The target is methylated-DNA--protein-cysteine methyltransferase, and the binder is an 88-residue miniprotein.

Target sequence, possibly one domain of the protein: MYYSTDYTSPIGKMMVASDGEAICGAWFYGQKHFPSTDFIVNDDLAIFNKATGWLDDYFKGKNPKVDFKIKAHGSQFRQKVWKILSEIPHGETMTYGEIASMISPTMSAQAVGGAVGHNPISIMVPCHRVLGSNGKLTGYAGGIDRKIALLRIEGIDFKDERM

Starting binder, the first parent: RRRAWILIPYFLEEEREREPERFFRFDENGEPLRGEEPAFVRPLASLALSLVRLFSASSSSRRSTTLFFELRLPGGINVRILIKIRAR

Folding the sequences together gives this model.
Amino acid sequence: MYYSTDYTSPIGKMMVASDGEAICGAWFYGQKHFPSTDFIVNDDLAIFNKATGWLDDYFKGKNPKVDFKIKAHGSQFRQKVWKILSEIPHGETMTYGEIASMISPTMSAQAVGGAVGHNPISIMVPCHRVLGSNGKLTGYAGGIDRKIALLRIEGIDFKDERM
Amino acid sequence: RRRAWILIPYFLEEEREREPERFFRFDENGEPLRGEEPAFVRPLASLALSLVRLFSASSSSRRSTTLFFELRLPGGINVRILIKIRAR
């Protein structure tokens, strides 16, 4: 049984999802890989207050601790990638190749990119902190403009190839 | 603001196809960010800190620098060390 609530962020409306015990999703409406499943709206779940409070602090430029459960559903490979993402400190980055190297000597950066793009929990699992080699943005499920906004909130330098 | 950070995952050799058991993060001064680590990690953090100081002093400073090491330790423990050094 999955529940949802809406969150109005400065960079777009989000849907936040939970199984009642853990945050299982956070998506920008209209993003790639937005879930197709039905959710039961329940704005009163205590975990949603924790998650939306965390998002409020984040968008104010703070570095709040995630003190609630997060449970990203996916393959074992995707979960390995998302665990590494969760270790990237606020204001810091990793490249796709660096993440691949942490998984195995033969892991491809391309395979990591697929997993990063399927992150079901935007911001709280910080896939926006992953850049291409030499600081290129490459992509973001929520759109490049949102990635730029998140990076700027955290004071992260990046290379915008369109410039 | 931190100039560098260090990530040290570890796993037992028979578990290297599984996610690492723990991740240990350290700042550029070698201080743990969470304060819990196995005793074997402390010498590795000291090594990583020495490398941070060496590469920061040699100043390839226009680009961020990443160092990566993989070590096989006694007892079937494998350690991967990633060191990120921020560009100036």

Every structure and every verdict on binding below was computed, and no experiment stands behind any of them.

The first variant carried E19Q, F23P and R80F, and its predicted binding was weaker than the parent's, so the parent stayed. In the parent, the binder's R80, on a strand, hydrogen-bonded to the backbone of the target's M102 and I103, while F23 packed against I84 and E87. E19 had no steady contact. The variant gave no dependable pose. Phenylalanine's side chain cannot hydrogen-bond, so R80F probably cost those polar contacts, though F23P may have hurt too.

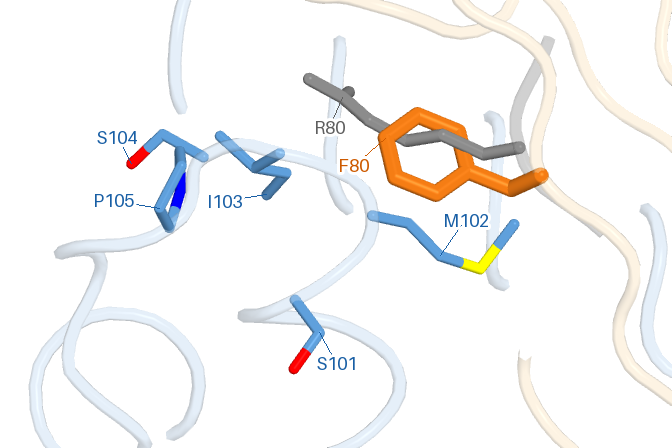
R80F with the target's S101, M102, I103, S104 and P105; the old side chain is gray, the new one orange and the target's residues blue. These views use one predicted model apiece and draw its polar contacts as dashes; the discussion ignores those that don't recur across predictions.

With R34Q and E70I, affinity was predicted to stay about where it was, and the parent was kept. R34, in a loop, had formed a salt bridge with the target's E87; neutral glutamine cannot, and Q34 touched nothing steadily. The binder's R25 also lost its hydrogen bond to E87's backbone. E70 had only grazed P105. The contacts don't explain why these losses cost so little.

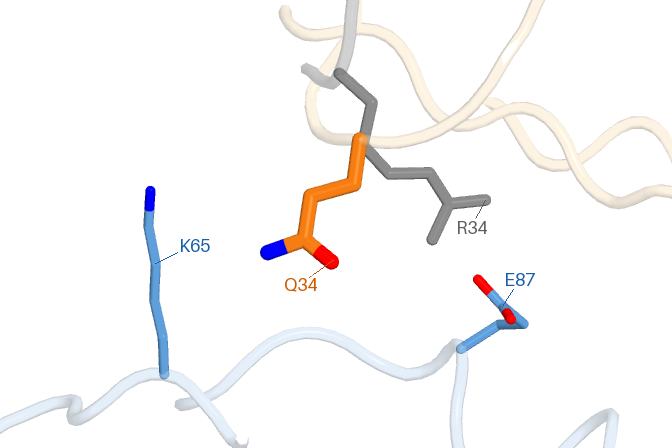
R34Q near the target's K65 and E87.

The modeled complex suggested that E17N, R25W and L82R together loosened binding severely, so the parent stood. L82, on a strand, had packed on the target's E98 and M102, and R25 had held E87. E17 had made only slight contact with K80. No trustworthy pose emerged. Putting a charged arginine where an oily leucine met M102 was a likely cost, but R25W was never tested alone.

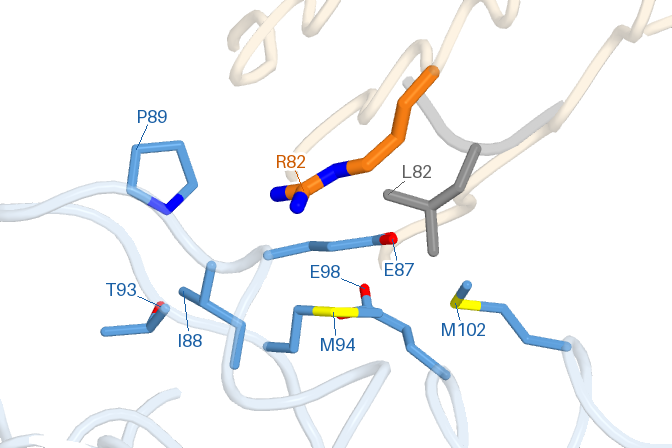
L82R with the target's E87, I88, P89, T93, M94, E98 and M102.

P9A, R25F and R86E came next, with a neutral predicted effect; the parent was retained. A9 made only slight contact with the target's M102, where P9 had packed. E86 lost both the salt bridge to E92 and the hydrogen bond to G91's backbone. F25 gave up E87 but packed on P89, and L7 shifted from E87 to M94. The new nonpolar contacts may have offset the lost polar ones.

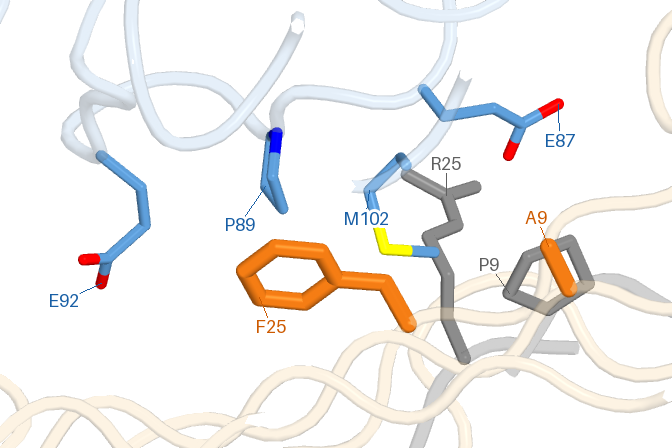
R25F and P9A beside the target's E87, P89, E92 and M102.

The predicted grip of the variant with R63E and R86E loosened, and the parent remained. R63, in a loop, had only brushed the target's N134, whereas R86 had bridged to E92. No reliable pose was found. Glutamate at 86 puts a negative charge where E92 is already negative, but the previous variant absorbed that same mutation, so R63E or the pairing may matter more.

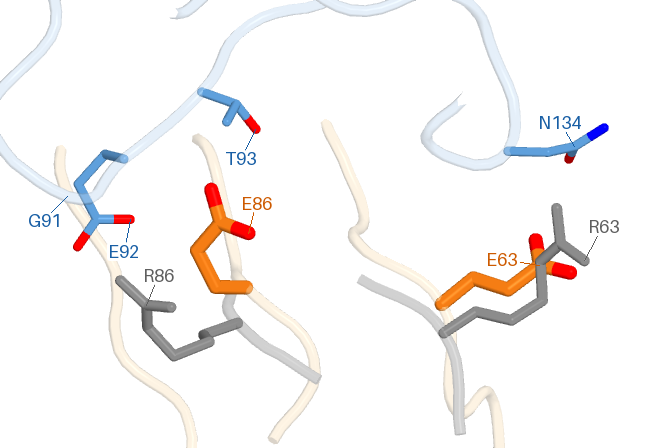
R86E and R63E with the target's G91, E92, T93 and N134.

L7V plus R80D was a probable, and large, impairment, so the parent was unchanged. L7 had packed on the target's E87 and M102, and R80 had held the backbone of M102 and I103. The prediction offered no firm pose. Aspartate is short and negative where arginine is long and positive, so it probably could not replace R80's contacts; the smaller valine may have added to the loss.

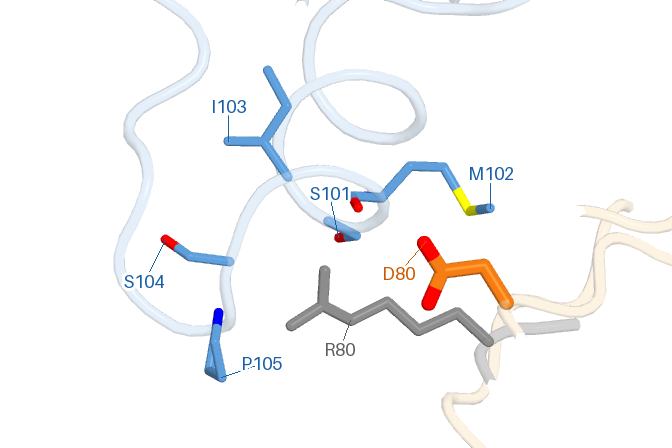
R80D, laid onto the parent's pose, with the target's S101, M102, I103, S104 and P105.

R16D, E19R and R25T made a variant whose predicted binding was far stronger than the parent's, and it became the new parent. Neither loop position, 16 or 19, touched the target steadily before or after. T25 kept packing on E87 and hydrogen-bonded to its side chain, so a small polar residue seems to suit this spot. Elsewhere, R2 gained a salt bridge with E92, L7 reached M94 and L33 packed on P89. Yet R80 lost both backbone hydrogen bonds, and the contacts don't fully account for so large a gain.

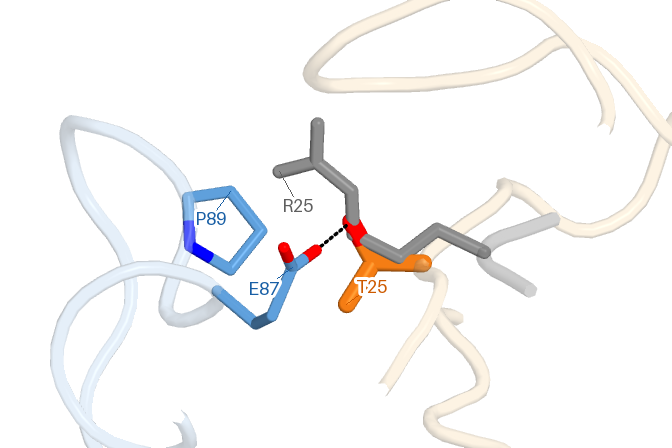
R25T beside the target's E87 and P89.

With T25D and F68E on that new parent, affinity was predicted to fall sharply, and the parent held. T25 had met the target's E87, and F68, on a strand, had packed on E98, S101 and M102. The model reached no convincing pose. Both mutations brought a negative charge close to a target glutamate, which probably repelled it.

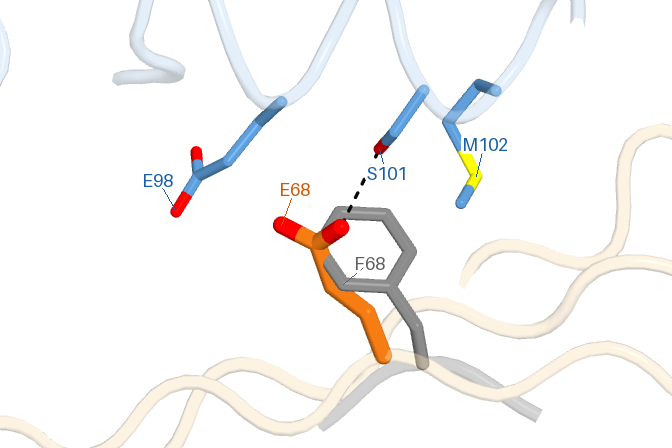
F68E with the target's E98, S101 and M102.

The modeled complex suggested that P9N and E17G together tightened binding, a plain gain, and both were carried forward in a new parent. P9 had lacked steady contact in the previous parent; N9 hydrogen-bonded to the backbone of the target's M102, which its polar side chain allows. G17 touched nothing, as E17 had. R80 regained its hydrogen bonds to the backbone of M102 and I103, and L82 reached M94. The new contact favors P9N as the reason, but the two were not separated.

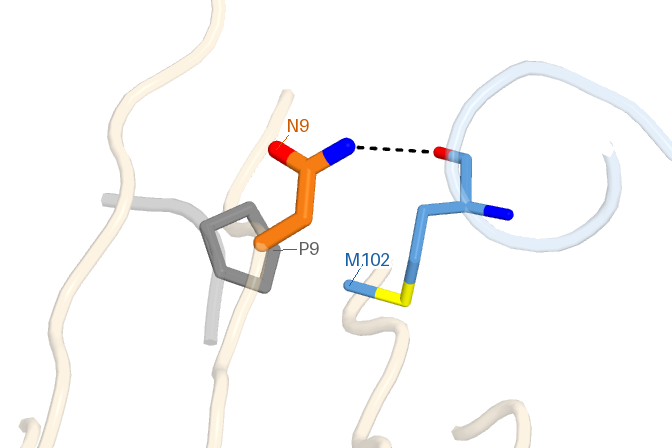
P9N next to the target's M102.

For L33Q, F68Y and L82P the predicted effect was strongly unfavorable, and the parent stayed. L33 had packed on the target's P89, F68 on S101 and M102, and L82 on M94, E98 and M102. The pose could not be trusted. Glutamine and tyrosine both add polarity to largely nonpolar contacts, a plausible cost, though L82P may have done as much harm.

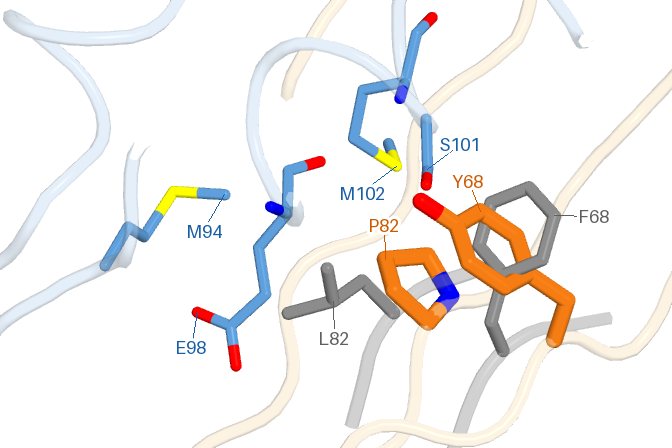
F68Y and L82P, laid onto the parent's pose, with the target's M94, E98, S101 and M102.

The predicted grip of the variant with W5Y and R34M loosened, leaving the parent in place. W5 had packed on the target's I88, P89, E92 and M94. Y5 kept only P89 and E92, adding a hydrogen bond to T93's backbone. M34 still packed on E87 but lost R34's salt bridge with it and its hydrogen bond to S86's backbone. Tyrosine's smaller ring system probably covers less of the surface.

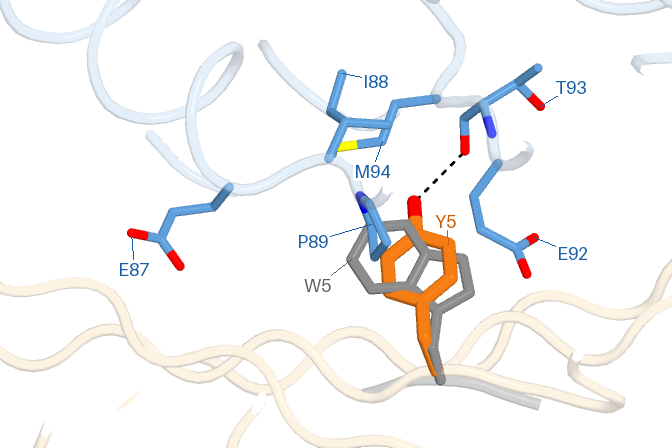
W5Y among the target's E87, I88, P89, E92, T93 and M94.

L82M with K84E was a probable impairment, and a large one; the parent was kept. K84, on a strand, had formed a salt bridge with the target's E98 and a hydrogen bond to T93's backbone. No steady pose resulted. Glutamate at 84 would probably repel E98, while the part played by L82M is unclear.

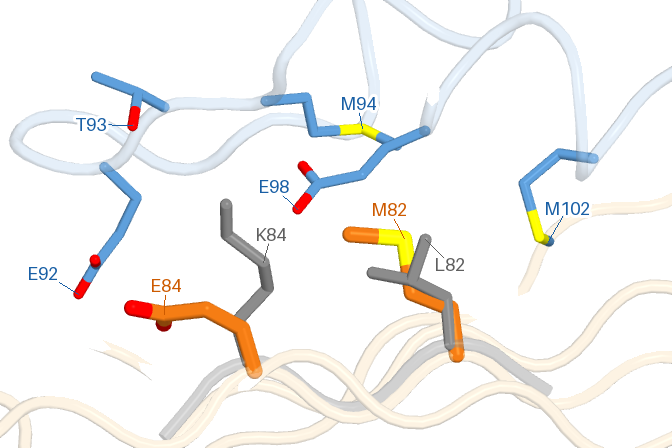
L82M and K84E, laid onto the parent's pose, with the target's E92, T93, M94, E98 and M102.

The variant with T66D, R80Y and K84V had far weaker predicted binding than the parent, which stood. T66 had hydrogen-bonded to the target's E98; D66 set a like charge beside it. Y80 packed on M102 and I103 without R80's hydrogen bonds, and V84 lost the salt bridge to E98. R86 swung from E92 to E98 and T93, apparently too little to compensate for the lost polar contacts.

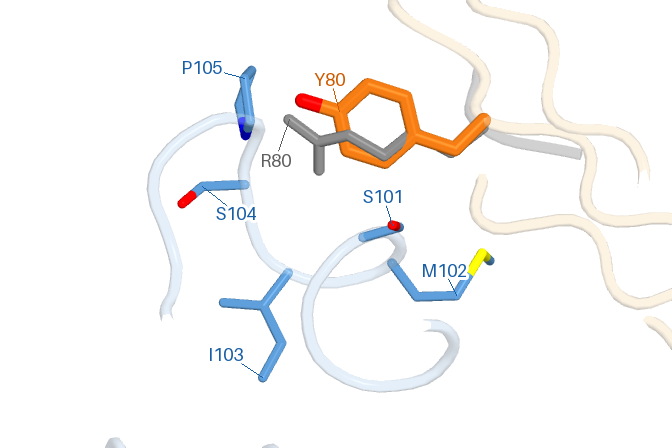
R80Y with the target's S101, M102, I103, S104 and P105.

With T25R, F68I and R80N, affinity was predicted to drop steeply, so the parent remained. R25 actually gained a salt bridge with the target's E87 and packed on P89. But I68 no longer packed on M102, N80 kept M102's backbone and lost I103's, and L33 let go of P89. The smaller side chains at 68 and 80 probably cost more than R25 returned.

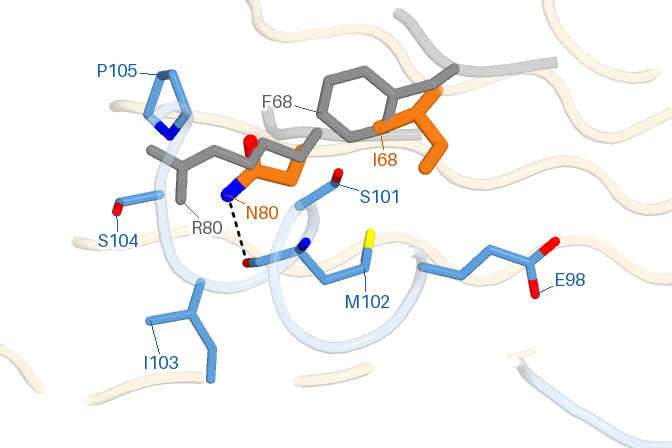
R80N and F68I with the target's E98, S101, M102, I103, S104 and P105.

The modeled complex suggested that R2E, L7N and R80K together loosened binding greatly, and the parent was again unchanged. R2 had bridged to the target's E92, L7 had packed on E87, M94 and M102, and R80 had held the backbone of M102 and I103. No pose earned confidence. R2E probably swapped attraction to E92 for repulsion; lysine kept the positive charge at 80, but that did not rescue the variant.

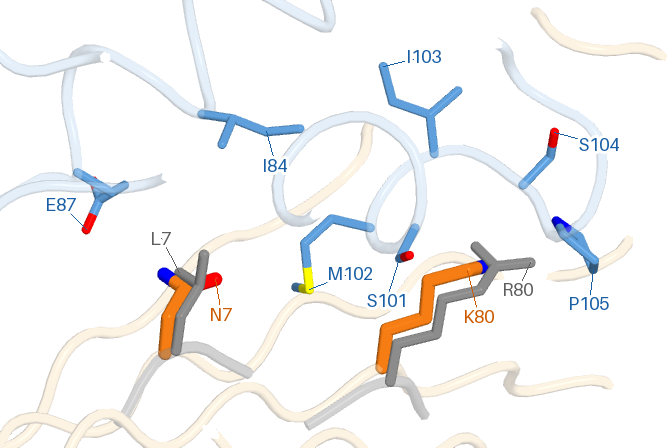
R80K and L7N with the target's I84, E87, S101, M102, I103, S104 and P105.

The best design overall is therefore the parent carrying P9N, R16D, E17G, E19R and R25T, with predicted binding far stronger than the starting binder's: RRRAWILINYFLEEEDGRRPERFFTFDENGEPLRGEEPAFVRPLASLALSLVRLFSASSSSRRSTTLFFELRLPGGINVRILIKIRAR

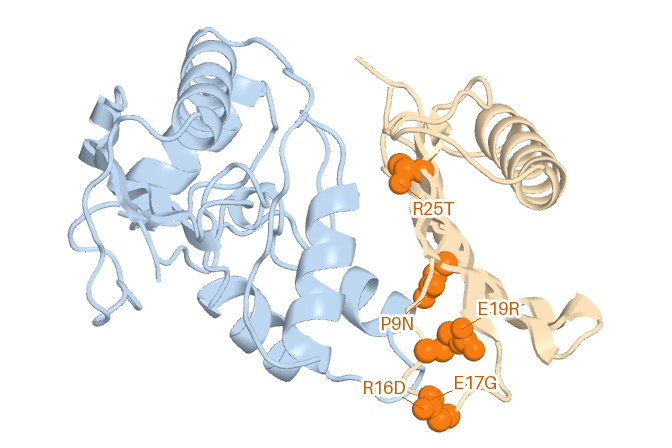
The whole final complex, with the target pale blue, the binder pale orange and the side chains that differ from the start shown as orange spheres.

What does this target want? The predictions favor a nonpolar core on the binder: W5, L7, F68 and L82 against the target's I88, P89, M94 and M102, with F23 and L33 at its edges. Every change tried at these positions sat in a losing variant, always in company. Around that core, they favor positive side chains facing the target's glutamates: K84 to E98, and R2 to E92. R34 and R86 play similar roles, but each was also replaced once without predicted loss. Arginine at 80 looks valuable for reaching the backbone of M102 and I103, since all five replacements lost, though never alone, and one parent did well without those hydrogen bonds. Small polar residues suit positions 9, 25 and 66. Above all, the predictions advise against adding negative charge near E87, E92 or E98, and against putting polar or charged groups into the nonpolar core.